# Fitting a minibinder to a fungal ubiquitin-like domain

How can a small helical protein cover a surface that is partly oily and partly charged? This site, on a ubiquitin-like domain-containing protein from Glomeromycetes, sets nonpolar side chains among acidic and basic groups and exposed backbone. A binder must bury the former without stranding the latter.

Target sequence: MANITLKCLIIPSGQFNGLSQNNLTLIITLPRNGAVTTLQTAIQNQLGPPYNNIPLDIRQVYYPGSVDEKRMQPQALISAYFEGDPPTDLYHVVASPIPPPSY

Starting binder, 84 residues: QYDERVRRLFVRFILEIQRKTGKAPSESELSILVNFYFAAKTSPEVPKKIEEIFKKFKKGEIDKKESLKEIKKVLKKDFKEFNQ

The predicted pose of the binder on its target:
Amino acid sequence: MANITLKCLIIPSGQFNGLSQNNLTLIITLPRNGAVTTLQTAIQNQLGPPYNNIPLDIRQVYYPGSVDEKRMQPQALISAYFEGDPPTDLYHVVASPIPPPSY
Amino acid sequence: QYDERVRRLFVRFILEIQRKTGKAPSESELSILVNFYFAAKTSPEVPKKIEEIFKKFKKGEIDKKESLKEIKKVLKKDFKEFNQ
Repeated sequence: MANITLKCLIIPSGQFNGLSQNNLTLIITLPRNGAVTTLQTAIQNQLGPPYNNIPLDIRQVYYPGSVDEKRMQPQALISAYFEGDPPTDLYHVVASPIPPPSY
Repeated sequence: QYDERVRRLFVRFILEIQRKTGKAPSESELSILVNFYFAAKTSPEVPKKIEEIFKKFKKGEIDKKESLKEIKKVLKKDFKEFNQ
């Protein structure tokens, strides 16, 4: 099963305010036919406690002609967003913590 | 919301660096942008000034190095809290 390697930028907002700047760049390797929820889990696992159960808003920032970010749908396959192997020297996705509801 | 606008500007700056140079910001360059992001939480003039810098950078009037230097000037002038 073919893998893809993604460079992920973690947005240090909300529940991620305590992350060190050294921990905002993650390199994630996973099957390209995995769902975006698999990517969320991989990011959470790499961040580790206490950040490993915080839901993520994951957005694609690398695609042809891209100058903006595109929300990645949780049930979609990673291969729906990335053709081939993206360049290793660029961020490919950004991940933000989804805040809990405020009432 | 204000936080979302600041986040988008932060991300857009990173994307523009990648588009113009073909590489993600270095660790030291990312640090400058992260400092802007945190400064913007308490200082609404910071994102206004950074947007002006971004416009010039996007138009090609200034390059990455000049842009980051200008951001650092904004941070020294407008984010004057006793640093730790």

All structures and outcomes here come from a structure prediction model, and none was measured. Each step mutates the parent, the best design so far, which carries forward unless a replacement is named. Mutations come in groups, so explanations are inferences.

## Step 1

What does V11R + L15N + Y37H do to the starting binder?

Prediction: The set is very harmful. In helix 1, Arg11 brings positive charge beside target Arg59, while Asn15 gives up leucine's packing on target Val61. Binder Arg7 and Arg8 lose their salt bridges to target Glu69 and Asp68, which probably outweighs His37's new hydrogen bond to the target backbone.

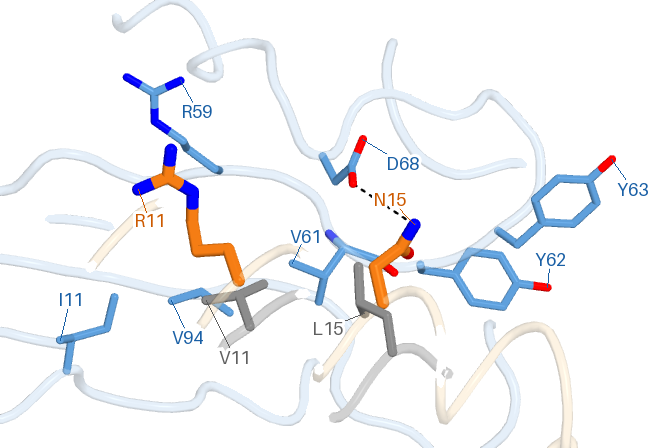
V11R + L15N near target Arg59, Val61 and Asp68, with old side chains gray, new ones orange and target residues blue. Throughout, dashed lines are the polar contacts of just the one model drawn; the text follows the consensus of the predictions, so the two can differ.

## Step 2

How does Q18Y + G22V + L30I fare?

Prediction: Binding becomes far less likely. Gln18, in helix 1, hydrogen-bonds to the backbone of target Tyr91; tyrosine loses that bond and keeps only the packing on target Leu90. Ile30 trades target Leu9 for Tyr91, and loop residue Val22 makes no lasting contact.

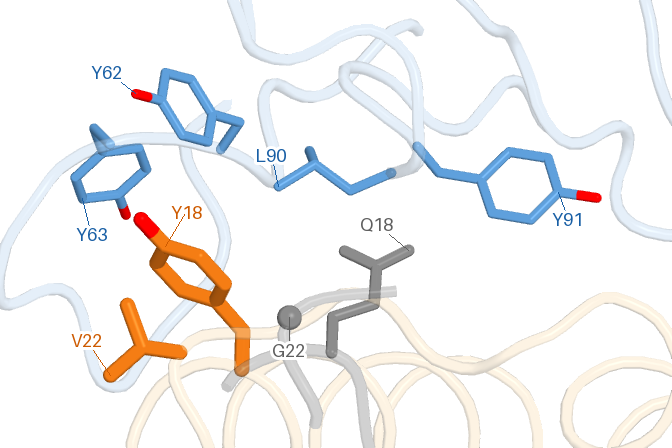
Q18Y + G22V near target Leu90 and Tyr91.

## Step 3

What follows from V11E + R19M + L30F?

Prediction: These mutations are harmful. In helix 2, Phe30 extends leucine's contact with target Leu9 to Gln21 and Leu24. Glu11 pairs with target Arg59 but also sits near acidic Glu69, and the salt bridges from binder Arg7 and Arg8 disappear. Met19 only grazes the target.

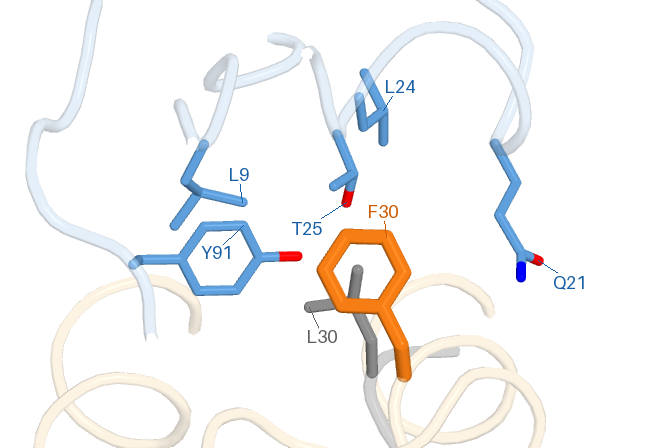
L30F near target Leu9, Gln21 and Leu24.

## Step 4

What is the effect of R7F + R8H + A24D?

Prediction: The model finds binding much less likely. Phe7 and His8 still touch the target, but lack the arginines' salt bridges to its Glu69 and Asp68. New ones, from binder Asp24 to target Lys7 and binder Arg12 to target Asp68, apparently cannot compensate.

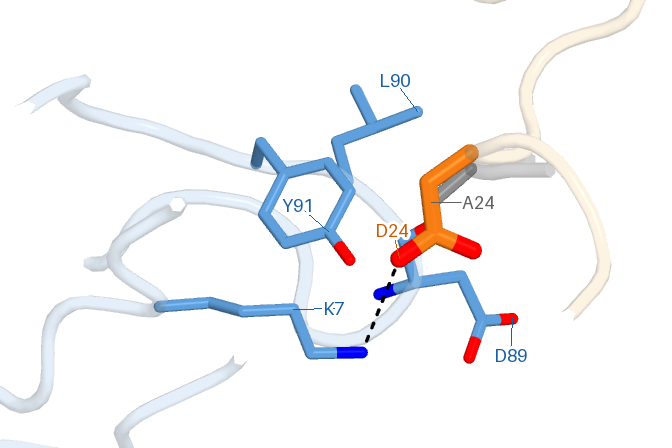
A24D near target Lys7, Asp89 and Tyr91.

## Step 5

Does Q18Y + N35Q + Y37L help or harm?

Prediction: It does great harm. Tyr18 again lacks glutamine's hydrogen bond, and binder Ile14, Ala24 and Pro25 all lose target Tyr91, suggesting that this whole patch loosens. Leu37 keeps target Pro12 but drops Ser13, while position 35 stays peripheral.

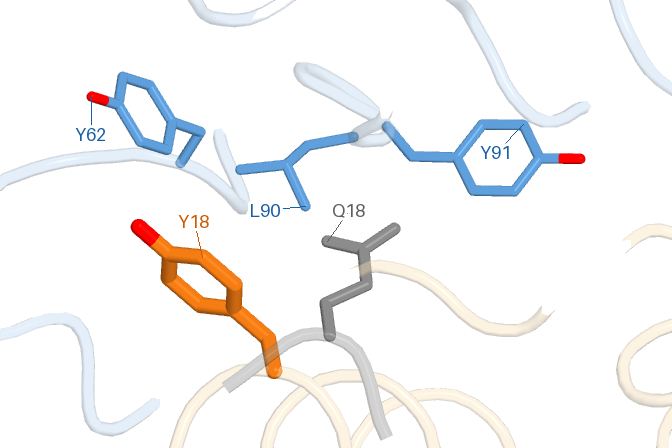
Q18Y near target Tyr62, Leu90 and Tyr91.

## Step 6

How does the model judge F10Y + L15Y + K41D?

Prediction: This design is less likely to bind. Tyr10 adds packing on target Leu9 and Pro12, and Tyr15 reaches the backbone of target Ser66, but Asp41 loses lysine's hydrogen bond to target Asn17. With several gains among them, the contacts do not clearly explain the decline.

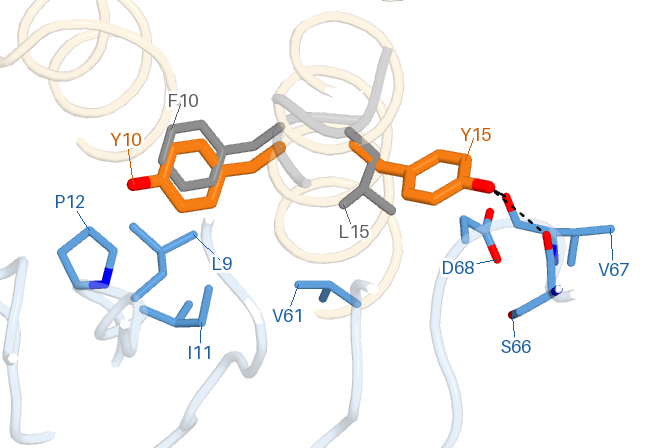
L15Y + F10Y near target Ile11, Val61 and Ser66.

## Step 7

What happens with F10I + E27Q + K41R?

Prediction: The combination is harmful. Arg41 preserves the bond to target Asn17, and Gln27 adds one to the backbone of target Gln21. However, Ile10 loses the contact that phenylalanine makes with target Ile11, perhaps because it is too short.

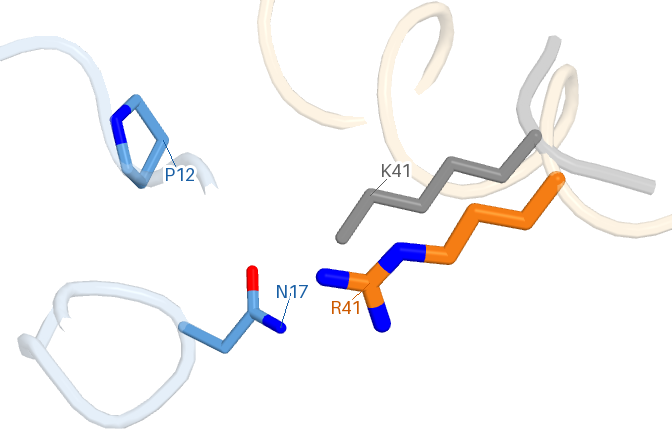
K41R near target Pro12 and Asn17.

## Step 8

Where does L15K + A24M + K41L leave the design?

Prediction: The changes are harmless, with no clear gain. Lys15 still packs on target Val61 and adds backbone hydrogen bonds to Val67 and Asp68. Met24 keeps the binder loop's backbone bond to target Asp89. Leu41 loses target Asn17, so that contact looks dispensable here.

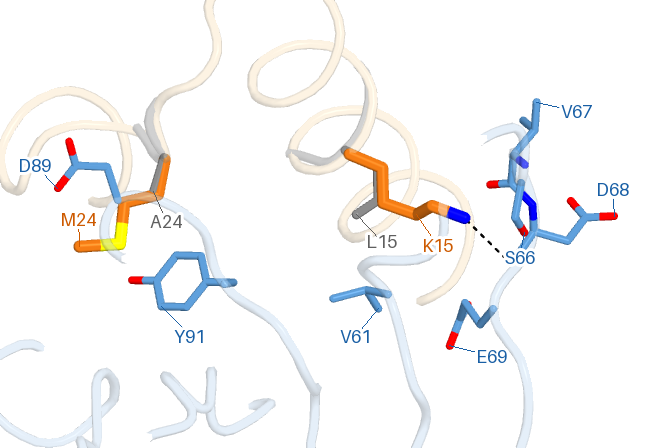
A24M + L15K near target Val61, Asp68 and Asp89.

## Step 9

What comes of L30F + N35Q + S67A?

Prediction: This set is helpful, and the design becomes the parent. Phe30 again spreads across target Leu9, Gln21 and Leu24, this time with the arginine salt bridges intact. Binder Phe10 and Ile14 also gain target Leu9. Neither Gln35 nor Ala67 holds a target contact, making the larger ring the likeliest contributor, though it is not tested alone.

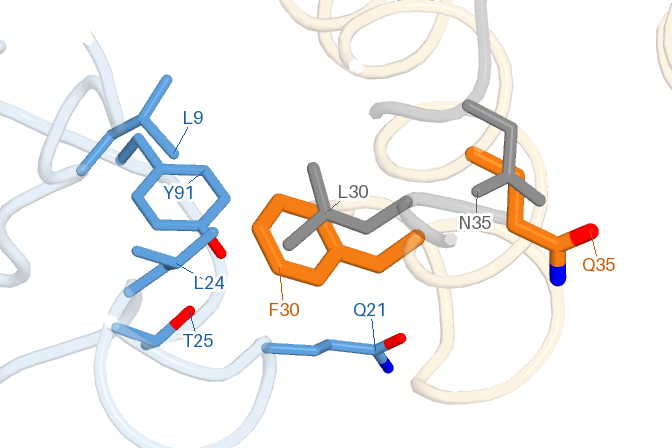
L30F + N35Q near target Leu9, Gln21 and Leu24.

## Step 10

How does the parent respond to R7I + I14F + R19L?

Prediction: Its chance of binding falls sharply. Phe14 and Leu19 keep their predecessors' partners. Ile7 still packs on target Ile11 but cannot pair with Glu69, so the missing charge is a plausible cause.

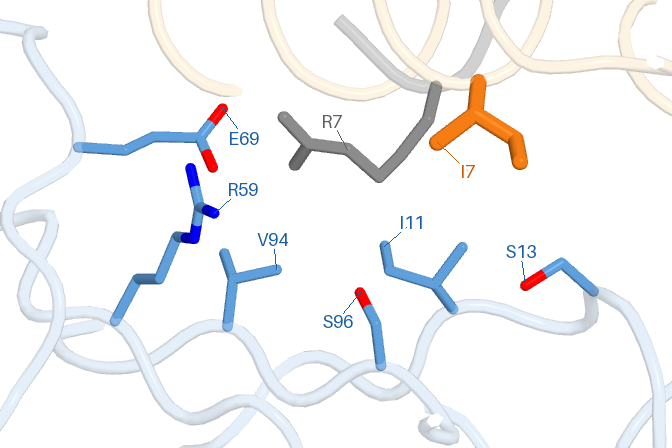
R7I near target Ile11, Arg59 and Glu69.

## Step 11

What does Q1S + R12K + E81G change?

Prediction: Binding is more likely, and this design takes over as parent. None of these positions steadily touches the target, before or after. Binder Phe30 gains target Tyr91 while contacts with target Val67 fade, but the interface offers no clear explanation.

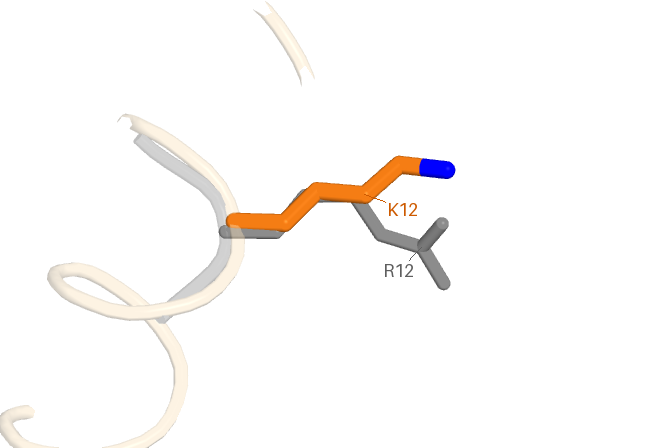
R12K, with no target residue close enough to be drawn.

## Step 12

Is I14F + P25F + E27Q helpful or harmful?

Prediction: It is harmful. Phe14 keeps isoleucine's partners, target Leu9 and Tyr91, but its bulk may displace neighbors: binder Phe10 loses the former and Phe30 the latter. Phe25 finds no steady partner, and Gln27's hydrogen bonds to target Gln21 do not rescue the design.

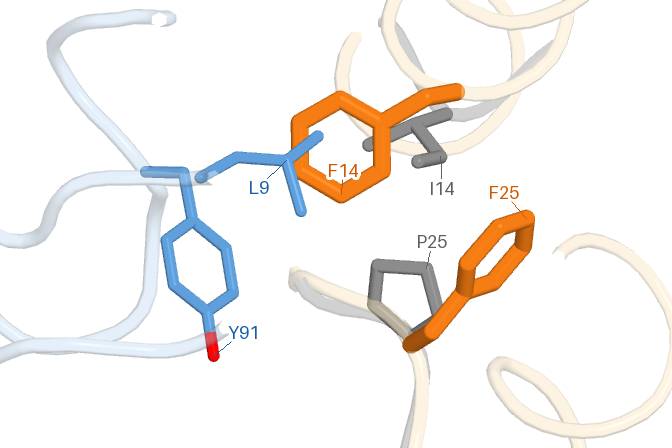
I14F + P25F near target Leu9 and Tyr91.

## Step 13

What results from R8Y + Y37M + F38M?

Prediction: Binding is about as likely as before. Tyr8 loses the salt bridge to target Asp68, but binder Lys12 takes it over. In helix 2, Met37 still covers target Pro12 while Met38 lets go, suggesting that this edge can do without aromatic rings.

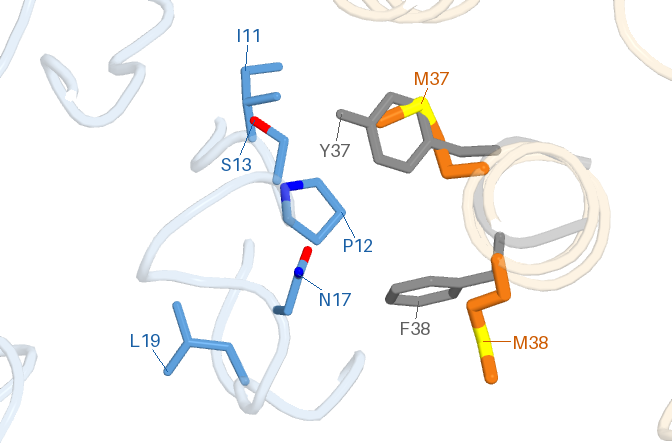
Y37M + F38M near target Ile11 and Pro12.

## Step 14

How does Q18V + K23H + F30L turn out?

Prediction: The set is strongly harmful. Valine cannot make Gln18's hydrogen bond to target Tyr91, and Leu30 only brushes the surface that phenylalanine covers. Either loss could matter, and His23's new bond to target Asp89 does not offset them.

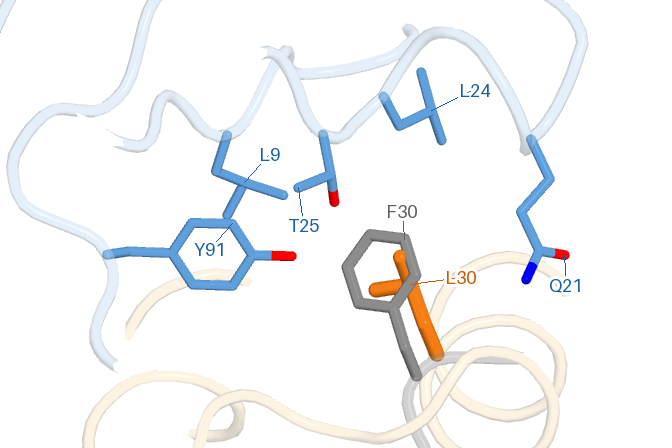
F30L near target Leu9, Gln21, Leu24 and Tyr91.

## Step 15

What does the model make of V11M + K23Y + V34F?

Prediction: Binding is much less likely. Met11 adds target Ile11, Phe34 adds target Pro12, and Tyr23 stays on target Asp89. Yet binder Arg7 and Arg8 both lose their salt bridges, perhaps because the extra bulk reseats helix 1.

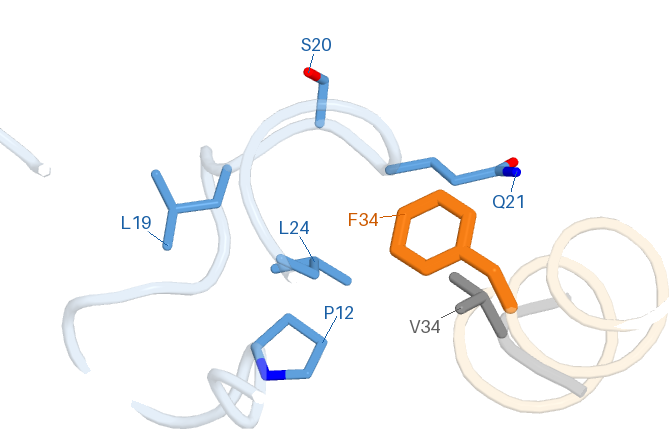
V34F near target Pro12, Gln21 and Leu24.

## Step 16

What is the outcome of E4Q + R7P + L15Q?

Prediction: The effect is harmful. Pro7 forfeits the salt bridge to target Glu69 and, lacking a backbone NH, may disturb helix 1; binder Arg8 also loses target Asp68. Gln15 retains target Val61, and position 4 has little contact either way.

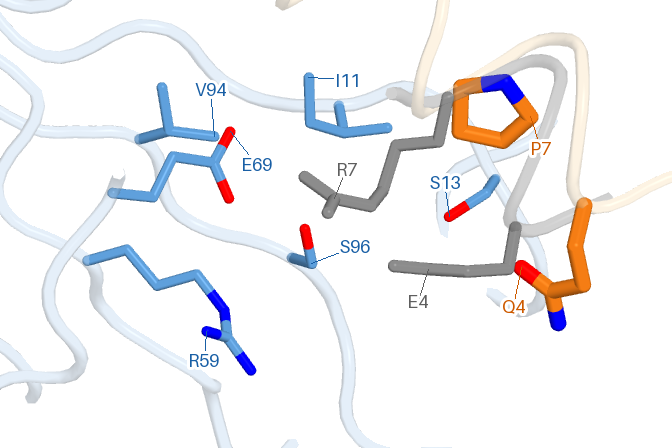
R7P + E4Q near target Ile11, Arg59 and Glu69.

## Step 17

What happens under V11L + Q18Y + K23H?

Prediction: The design is far less likely to bind, and its pose shifts. Tyr18 leaves target Leu90 and Tyr91 for Tyr62, and His23 loses target Asp89. Leu11 trades target Glu69 for Ile11. As with every replacement of Gln18, the hydrogen bond to the target backbone is gone.

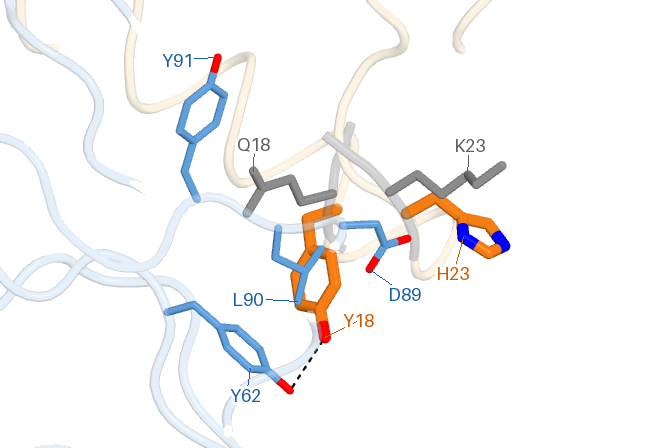
Q18Y + K23H near target Tyr62, Asp89 and Tyr91.

## What this target wants

The best design comes from step 11 and carries Q1S + R12K + L30F + N35Q + S67A + E81G. It has a confidently modelled interface and is more likely to bind than the start.

Final binder: SYDERVRRLFVKFILEIQRKTGKAPSESEFSILVQFYFAAKTSPEVPKKIEEIFKKFKKGEIDKKEALKEIKKVLKKDFKGFNQ

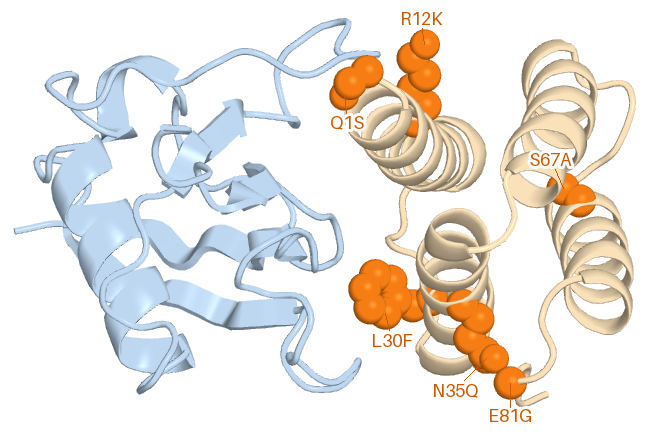
The final complex, with the target pale blue, the binder pale orange and side chains that differ from the start as orange spheres.

The predictions favor a nonpolar center: binder Phe10, Ile14 and Phe30 around target Leu9, with Ile14 and Phe30 also on target Tyr91. Polar anchors flank it. Binder Gln18 hydrogen-bonds to the Tyr91 backbone, binder Ala24 pairs backbone to backbone with target Asp89, and binder Arg7 forms a salt bridge with target Glu69.

Target Asp68 appears to suit a nearby basic side chain, though its position can vary. Binder positions 15, 24, 37, 38 and 41 tolerate some substitutions.

Although no mutation is tested alone, the predictions argue against replacing binder Gln18 or Arg7, putting a ring at position 14, or exchanging Val11 for something larger or charged. Added packing is favored only where the polar anchors survive.